The target was a carrier domain-containing protein from Streptomyces, possibly a single domain of it: MNIREEVVTVLRGIGFRDDELTDGTVLAADLGIDSTELVEIVVALEQHFGIRVDMDEEGAFRTFGDLVACADRLMSVREG

The starting design was a 75-residue minibinder: PEEFRRYIEKKYERYLRVLDILDKNPERFAEAIRPMVEFIFSRMFGMFKAAGDEERYRETERLKREMEKKLDEFQ

Backbone model:
Amino acid sequence: MNIREEVVTVLRGIGFRDDELTDGTVLAADLGIDSTELVEIVVALEQHFGIRVDMDEEGAFRTFGDLVACADRLMSVREG
Amino acid sequence: PEEFRRYIEKKYERYLRVLDILDKNPERFAEAIRPMVEFIFSRMFGMFKAAGDEERYRETERLKREMEKKLDEFQ
């Protein structure tokens, strides 16, 4: 399983293009995502991976890379 | 012009999906629901006013009233 490619798949389903998704892509500044839109992204990731994201414990998701790192960590815990 | 309209349409669709998530998950978001709902509607009103889209603006007013009624019943 490639966690990064799976996260790209989720965001593509929401309407983002692959070429705008790099580890350094800033969700707010580069993609125009506000905190309420982040809720949709997080819920979509939870549904795709079968995980639970505690947004209070995870802190602020600033970049696309932050989303990938979160999914990678939570999938490692769930499978391990 | 057309880019602005496409931007608004994408935002509107996302906001509708967020509102649906909030409606279906009241316990998960609990007291954060009302501030988020207020933010979303404020954004939508601003977008449609800037676009001069009176039809969407009125539709947004109806949607807000319906959402607030649902939240009041949730207590």

The site combined acidic target residues (Asp34, Glu37, Glu40 and Glu46) with a less polar patch (Thr36, Val39 and Val43). The binder's first helix met the acids through Lys11, Arg14, Tyr15, Arg17 and Arg28, and the patch through Val18, Ile21 and Phe29. Its second helix set Met36, Phe39 and Ile40 against target Thr36. Every structure and outcome here was computed, not measured.

## Variant 1

With p.Phe74Leu and p.Gln75Asn, predicted binding was about level with that of the start. These positions, at the binder's C-terminal end, made no lasting target contact before or after replacement. The start remained the working design.

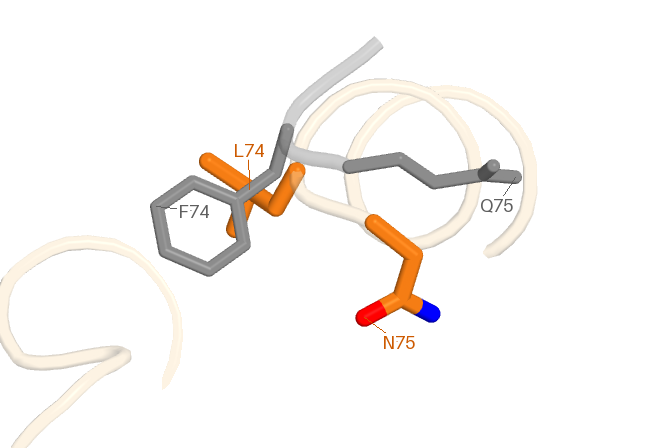
The replacements p.Phe74Leu and p.Gln75Asn, with old side chains gray and new ones orange; target residues, blue elsewhere, are too distant to appear. Dashes in these pictures mark polar contacts in a single prediction; a bond that most other predictions lack is treated as absent in the text.

## Variant 2

For p.Arg17Gln and p.Phe29Met, the model expected binding to fall sharply. Binder Arg17 had formed a salt bridge with target Glu40, and binder Phe29 had rested against target Val39. No reliable pose emerged, so the explanation is an inference: glutamine lacks the charge for that bridge, and methionine may fit less well than the ring.

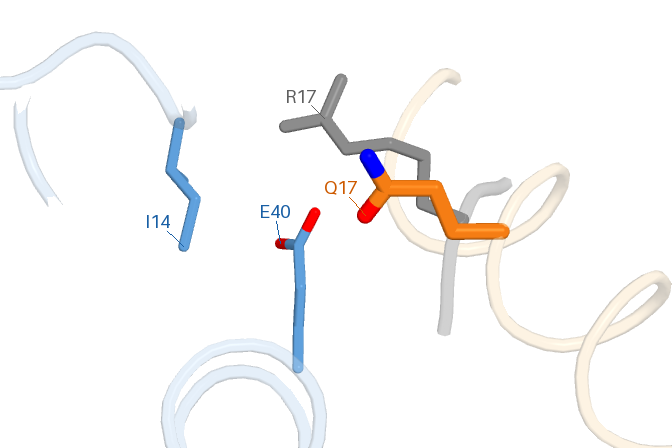
The p.Arg17Gln replacement, overlaid on the earlier pose beside target Ile14 and Glu40.

## Variant 3

When p.Arg17His and p.Arg28Pro were introduced, the predicted complex was far weaker, and its arrangement uncertain. Binder Arg28 had paired with target Glu46 and hydrogen-bonded to the backbone of target Val53. Proline can do neither and tends to disrupt helices, while a mostly neutral histidine would poorly replace the charge at position 17.

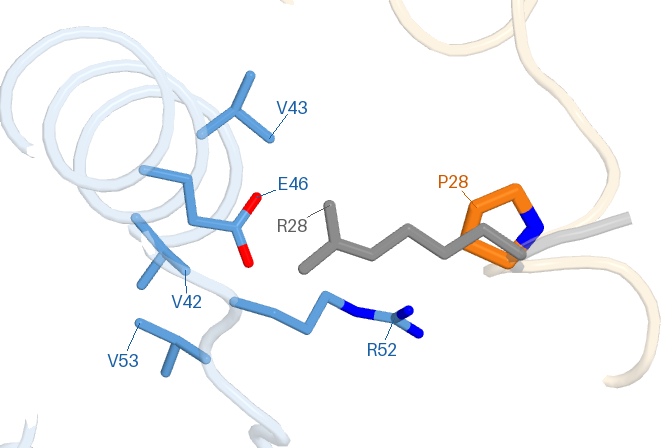
The p.Arg28Pro replacement, overlaid on the earlier pose near target Glu46, Arg52 and Val53.

## Variant 4

The binder next received p.Arg14Ser, p.Arg17Ala and p.Ile40Ala. Computed binding declined steeply. The arginines had bridged to target Glu37 and Glu40, respectively, and the isoleucine had touched target Thr36. The variant could not be placed confidently, but its short, neutral side chains probably sacrificed both charge pairing and packing.

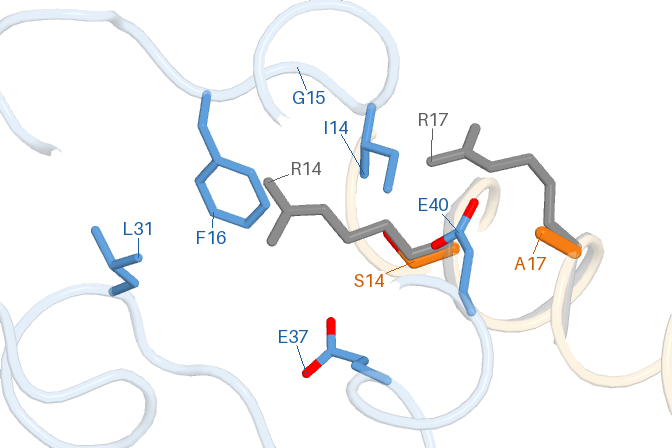
The p.Arg14Ser and p.Arg17Ala replacements, overlaid on the earlier pose near target Phe16, Glu37 and Glu40.

## Variant 5

The predicted affinity conferred by p.Pro1Ser and p.Lys64Arg exceeded that of the working design. Neither the binder's N-terminus nor position 64 in its third helix steadily touched the target in either version, so contacts did not explain the gain. Both replacements were carried forward.

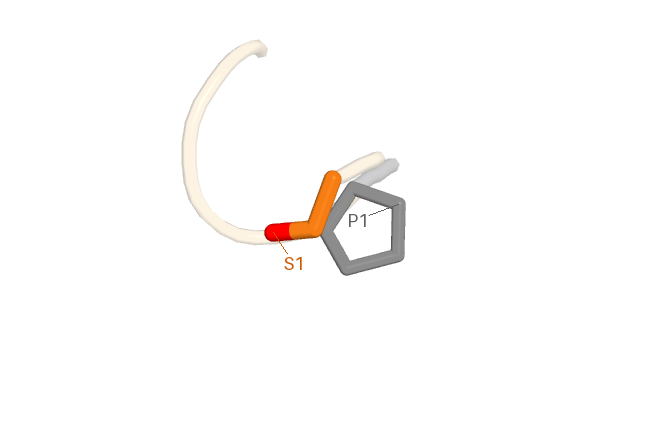
The p.Pro1Ser replacement, with no target residue near enough to draw.

## Variant 6

Introduced together, p.Val18Ile, p.Pro26Lys and p.Phe48Leu improved the modelled affinity. Binder Val18 had touched only target Thr36, whereas isoleucine, one carbon larger, also reached Glu37 and Glu40. Positions 26 and 48 stayed out of steady contact. Meanwhile, binder Lys11 lost its salt bridge to target Asp34, and binder Tyr15 its packing against target Glu37. Fuller packing at position 18 may have helped, although its effect was not isolated. All three replacements joined the working design.

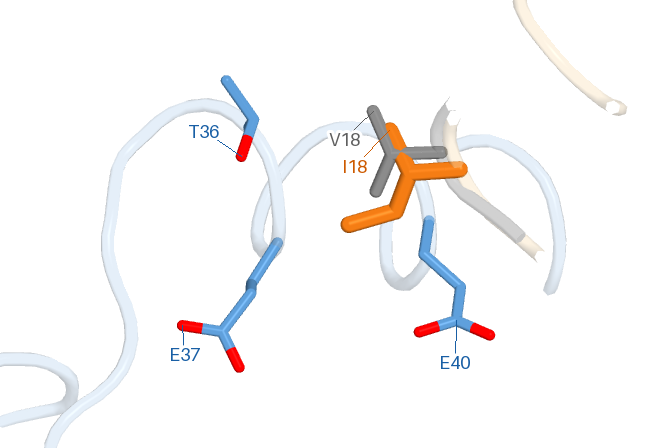
The p.Val18Ile replacement beside target Thr36, Glu37 and Glu40.

## Variant 7

With p.Ile8Val, p.Ala32Ser and p.Thr60Ser, predicted binding was roughly on par with the working design. These modest changes, one in each helix, lay outside the contact surface before and after. None was kept.

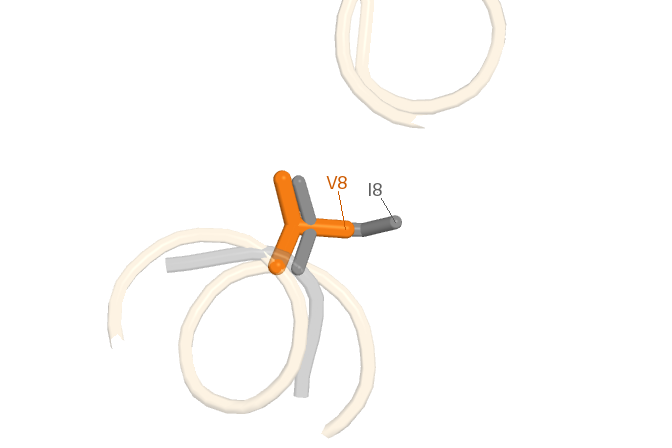
The p.Ile8Val replacement, with no target residue within drawing distance.

## Variant 8

For p.Arg14Asn, p.Ile21Lys and p.Ile40Glu, the model expected a large drop in binding. In a shifted pose, binder position 14 exchanged its contacts with target Phe16 and Glu37 for a hydrogen bond to Asp34. Binder Lys21 bridged to target Glu40, where isoleucine had covered Glu40 and Val43. The binder's own Glu40 hydrogen-bonded to target Ser35 instead of resting on Thr36, and binder Lys11 lost its hold on target Gly32 and Glu37. The new polar contacts apparently could not make up for the lost packing and pairing.

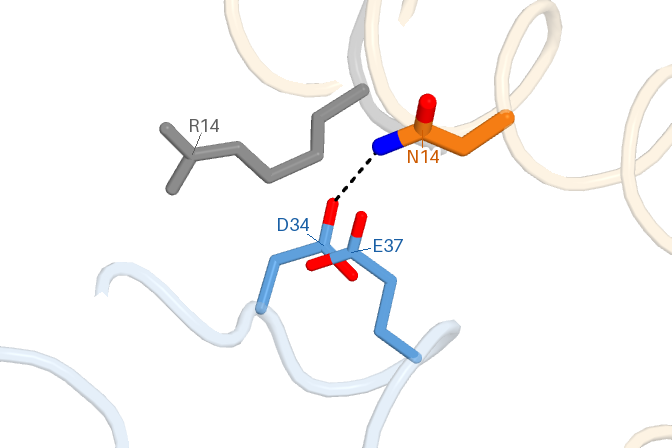
The p.Arg14Asn replacement near target Asp34 and Glu37, with the old binder overlaid on the new pose.

## Variant 9

When p.Lys10Arg, p.Ala30Arg and p.Ala32Ser were introduced, the modelled complex was about as tight as before. Either basic residue at binder position 10 merely grazed target Gly15, and the other two positions made no lasting contact. Extra positive charge seemed to offer little without an acidic partner, and the working design stood.

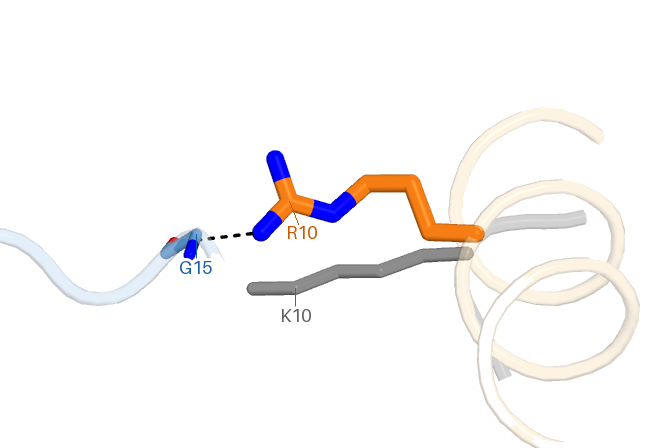
The p.Lys10Arg replacement beside target Gly15.

## Variant 10

The binder was given p.Tyr15Arg, p.Arg17Lys and p.Met36Leu. Predicted binding declined greatly, and the pose moved. Binder Arg15 bridged to target Glu40, whereas tyrosine had hydrogen-bonded to Asp34. Binder Lys17 lay against target Gly13 and Ile14 without the former Glu40 bridge, and binder position 36 moved from target Thr36 to Val43. Binder Ile18 also left target Thr36, suggesting that the rearrangement cost useful packing there.

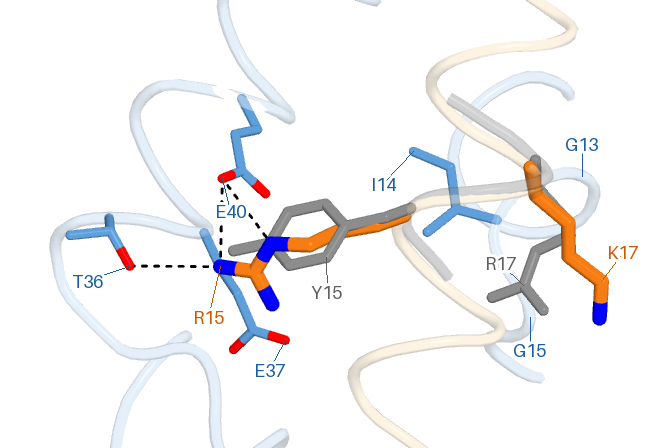
The p.Tyr15Arg and p.Arg17Lys replacements near target Ile14, Thr36 and Glu40, with the old binder overlaid on the new pose.

## Variant 11

The computed affinity with p.Lys10Arg and p.Ile18Val roughly equalled that of the working design, which was retained. Binder Arg10 made no steady contact, and the restored valine again reached only target Thr36. Binder Tyr15 regained its packing against target Glu37, while binder Arg17 lost a hydrogen bond to the backbone of target Ile14. This result cautioned against crediting isoleucine alone for the gain in variant 6.

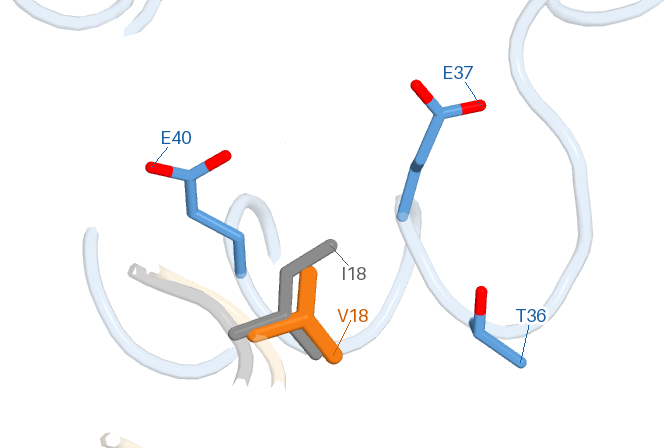
The p.Ile18Val replacement beside target Thr36, Glu37 and Glu40.

## Variant 12

Introduced into the binder, p.Lys10Ile, p.Ile18Trp and p.Phe29Leu severely compromised predicted affinity, leaving no dependable pose. Binder Ile18 had nestled among target Thr36, Glu37 and Glu40, where tryptophan may have been too bulky. Removing the ring that met target Val39 could also have contributed.

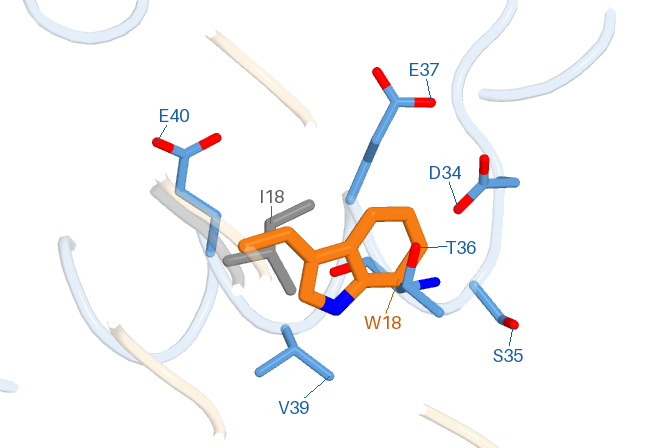
The p.Ile18Trp replacement, overlaid on the earlier pose near target Thr36, Glu37 and Glu40.

## Variant 13

With p.Lys10Tyr and p.Ile21Phe, the binder was predicted to hold far more loosely, and its placement was unresolved. Binder Lys10 had only brushed the target, but Ile21 had sat against target Glu40 and Val43. A rigid ring crowding that spot was a plausible cause, though the tyrosine could not be excluded.

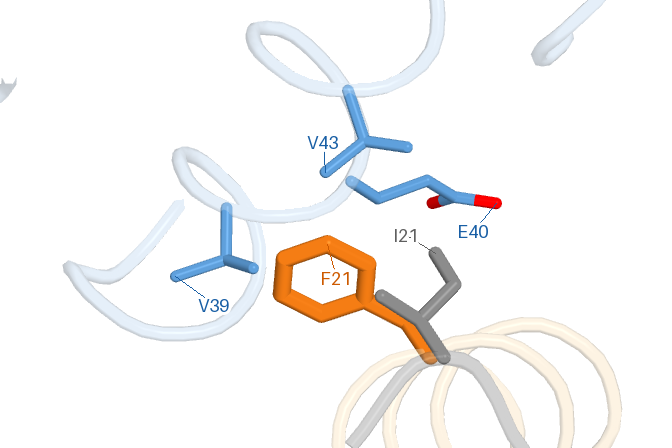
The p.Ile21Phe replacement, overlaid on the earlier pose beside target Val39, Glu40 and Val43.

## Variant 14

For p.Tyr15Phe and p.Arg17Lys, the model expected much weaker binding and found no convincing pose. Phenylalanine lacks the hydroxyl that tyrosine could offer target Asp34. Lysine keeps the positive charge, but may not span target Glu40 and the Ile14 backbone as arginine's broader tip did. Either loss could have mattered, however conservative the replacements looked.

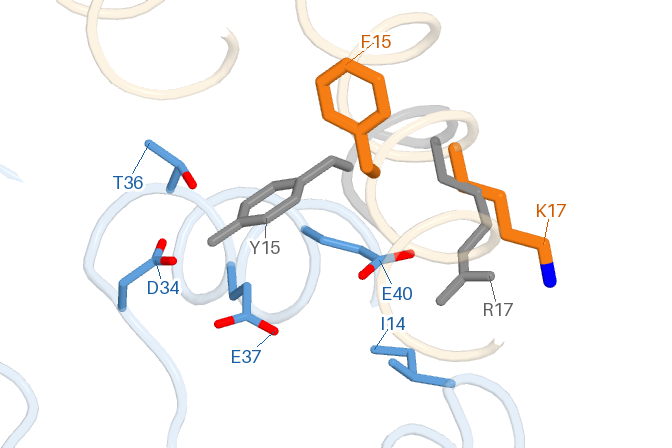
The p.Arg17Lys and p.Tyr15Phe replacements, overlaid on the earlier pose near target Ile14, Asp34 and Glu40.

## Variant 15

When p.Phe39Tyr and p.Arg43Ile were introduced in the second helix, the predicted complex was weaker. Binder Tyr39 kept the packing against target Asp34 and Thr36 and added a hydrogen bond to Asp34, while binder Lys11 lost packing against target Glu37. Position 43 had no steady contact either way. The contacts gave no clear explanation, although removing a positive charge may have reduced attraction to this acidic target.

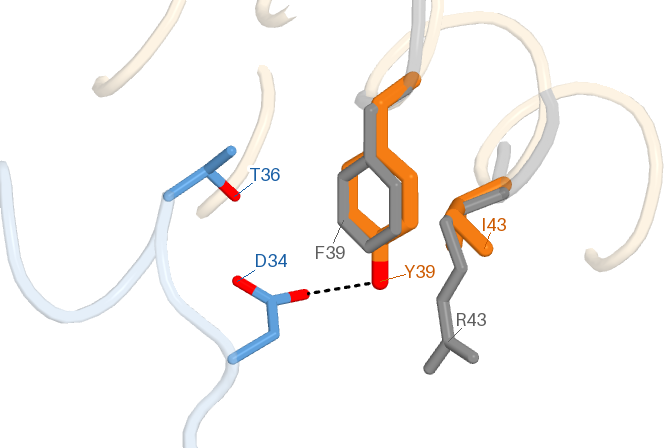
The p.Phe39Tyr and p.Arg43Ile replacements, shown with target Asp34 and Thr36.

## Variant 16

The binder received p.Lys11Gly, p.Arg14Ser and p.Ile21Ser. Computed binding fell a long way, with no trustworthy pose. Binder Lys11 and Arg14 had both bridged to target Glu37, and binder Ile21 had covered target Glu40 and Val43. The small replacements probably forfeited these contacts, and glycine may also have loosened the helix.

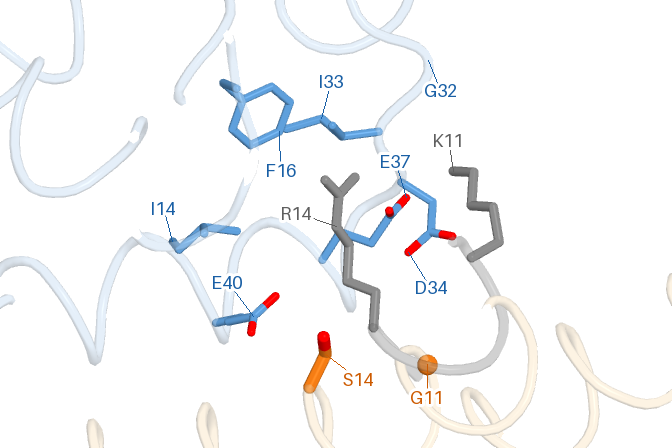
The p.Arg14Ser and p.Lys11Gly replacements, overlaid on the earlier pose near target Phe16, Gly32 and Glu37.

## The design and its target

The best design overall was variant 6, carrying p.Pro1Ser, p.Val18Ile, p.Pro26Lys, p.Phe48Leu and p.Lys64Arg: SEEFRRYIEKKYERYLRILDILDKNKERFAEAIRPMVEFIFSRMFGMLKAAGDEERYRETERLRREMEKKLDEFQ

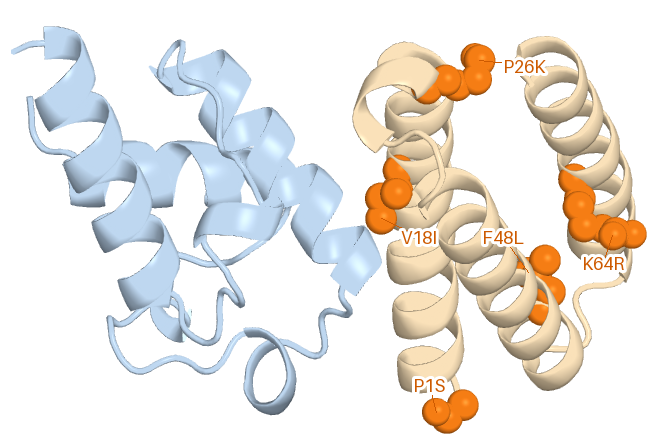
The whole final complex, with the target pale blue, the binder pale orange and side chains that differ from the start as orange spheres.

This design had a confidently modelled interface and was predicted to bind better than the start. Because every variant combined replacements, preferences at individual positions remain inferences.

The predictions favored positive side chains along the binder's first helix: Lys11 and Arg14 for target Glu37, Arg17 for target Glu40, and Arg28 for target Glu46. Alongside these, they favored a tyrosine at position 15 to hydrogen-bond with target Asp34. For packing, they favored isoleucine or valine at binder position 18, isoleucine at 21, phenylalanine at 29 against target Val39, and the binder's nonpolar Met36, Phe39 and Ile40 around target Thr36.

They disfavored variants that put aromatic bulk at binder position 18 or 21, or small or charged residues at 21 or 40. Every variant lacking binder Arg14 or Arg17 was predicted to bind far worse, even when lysine preserved the charge at 17.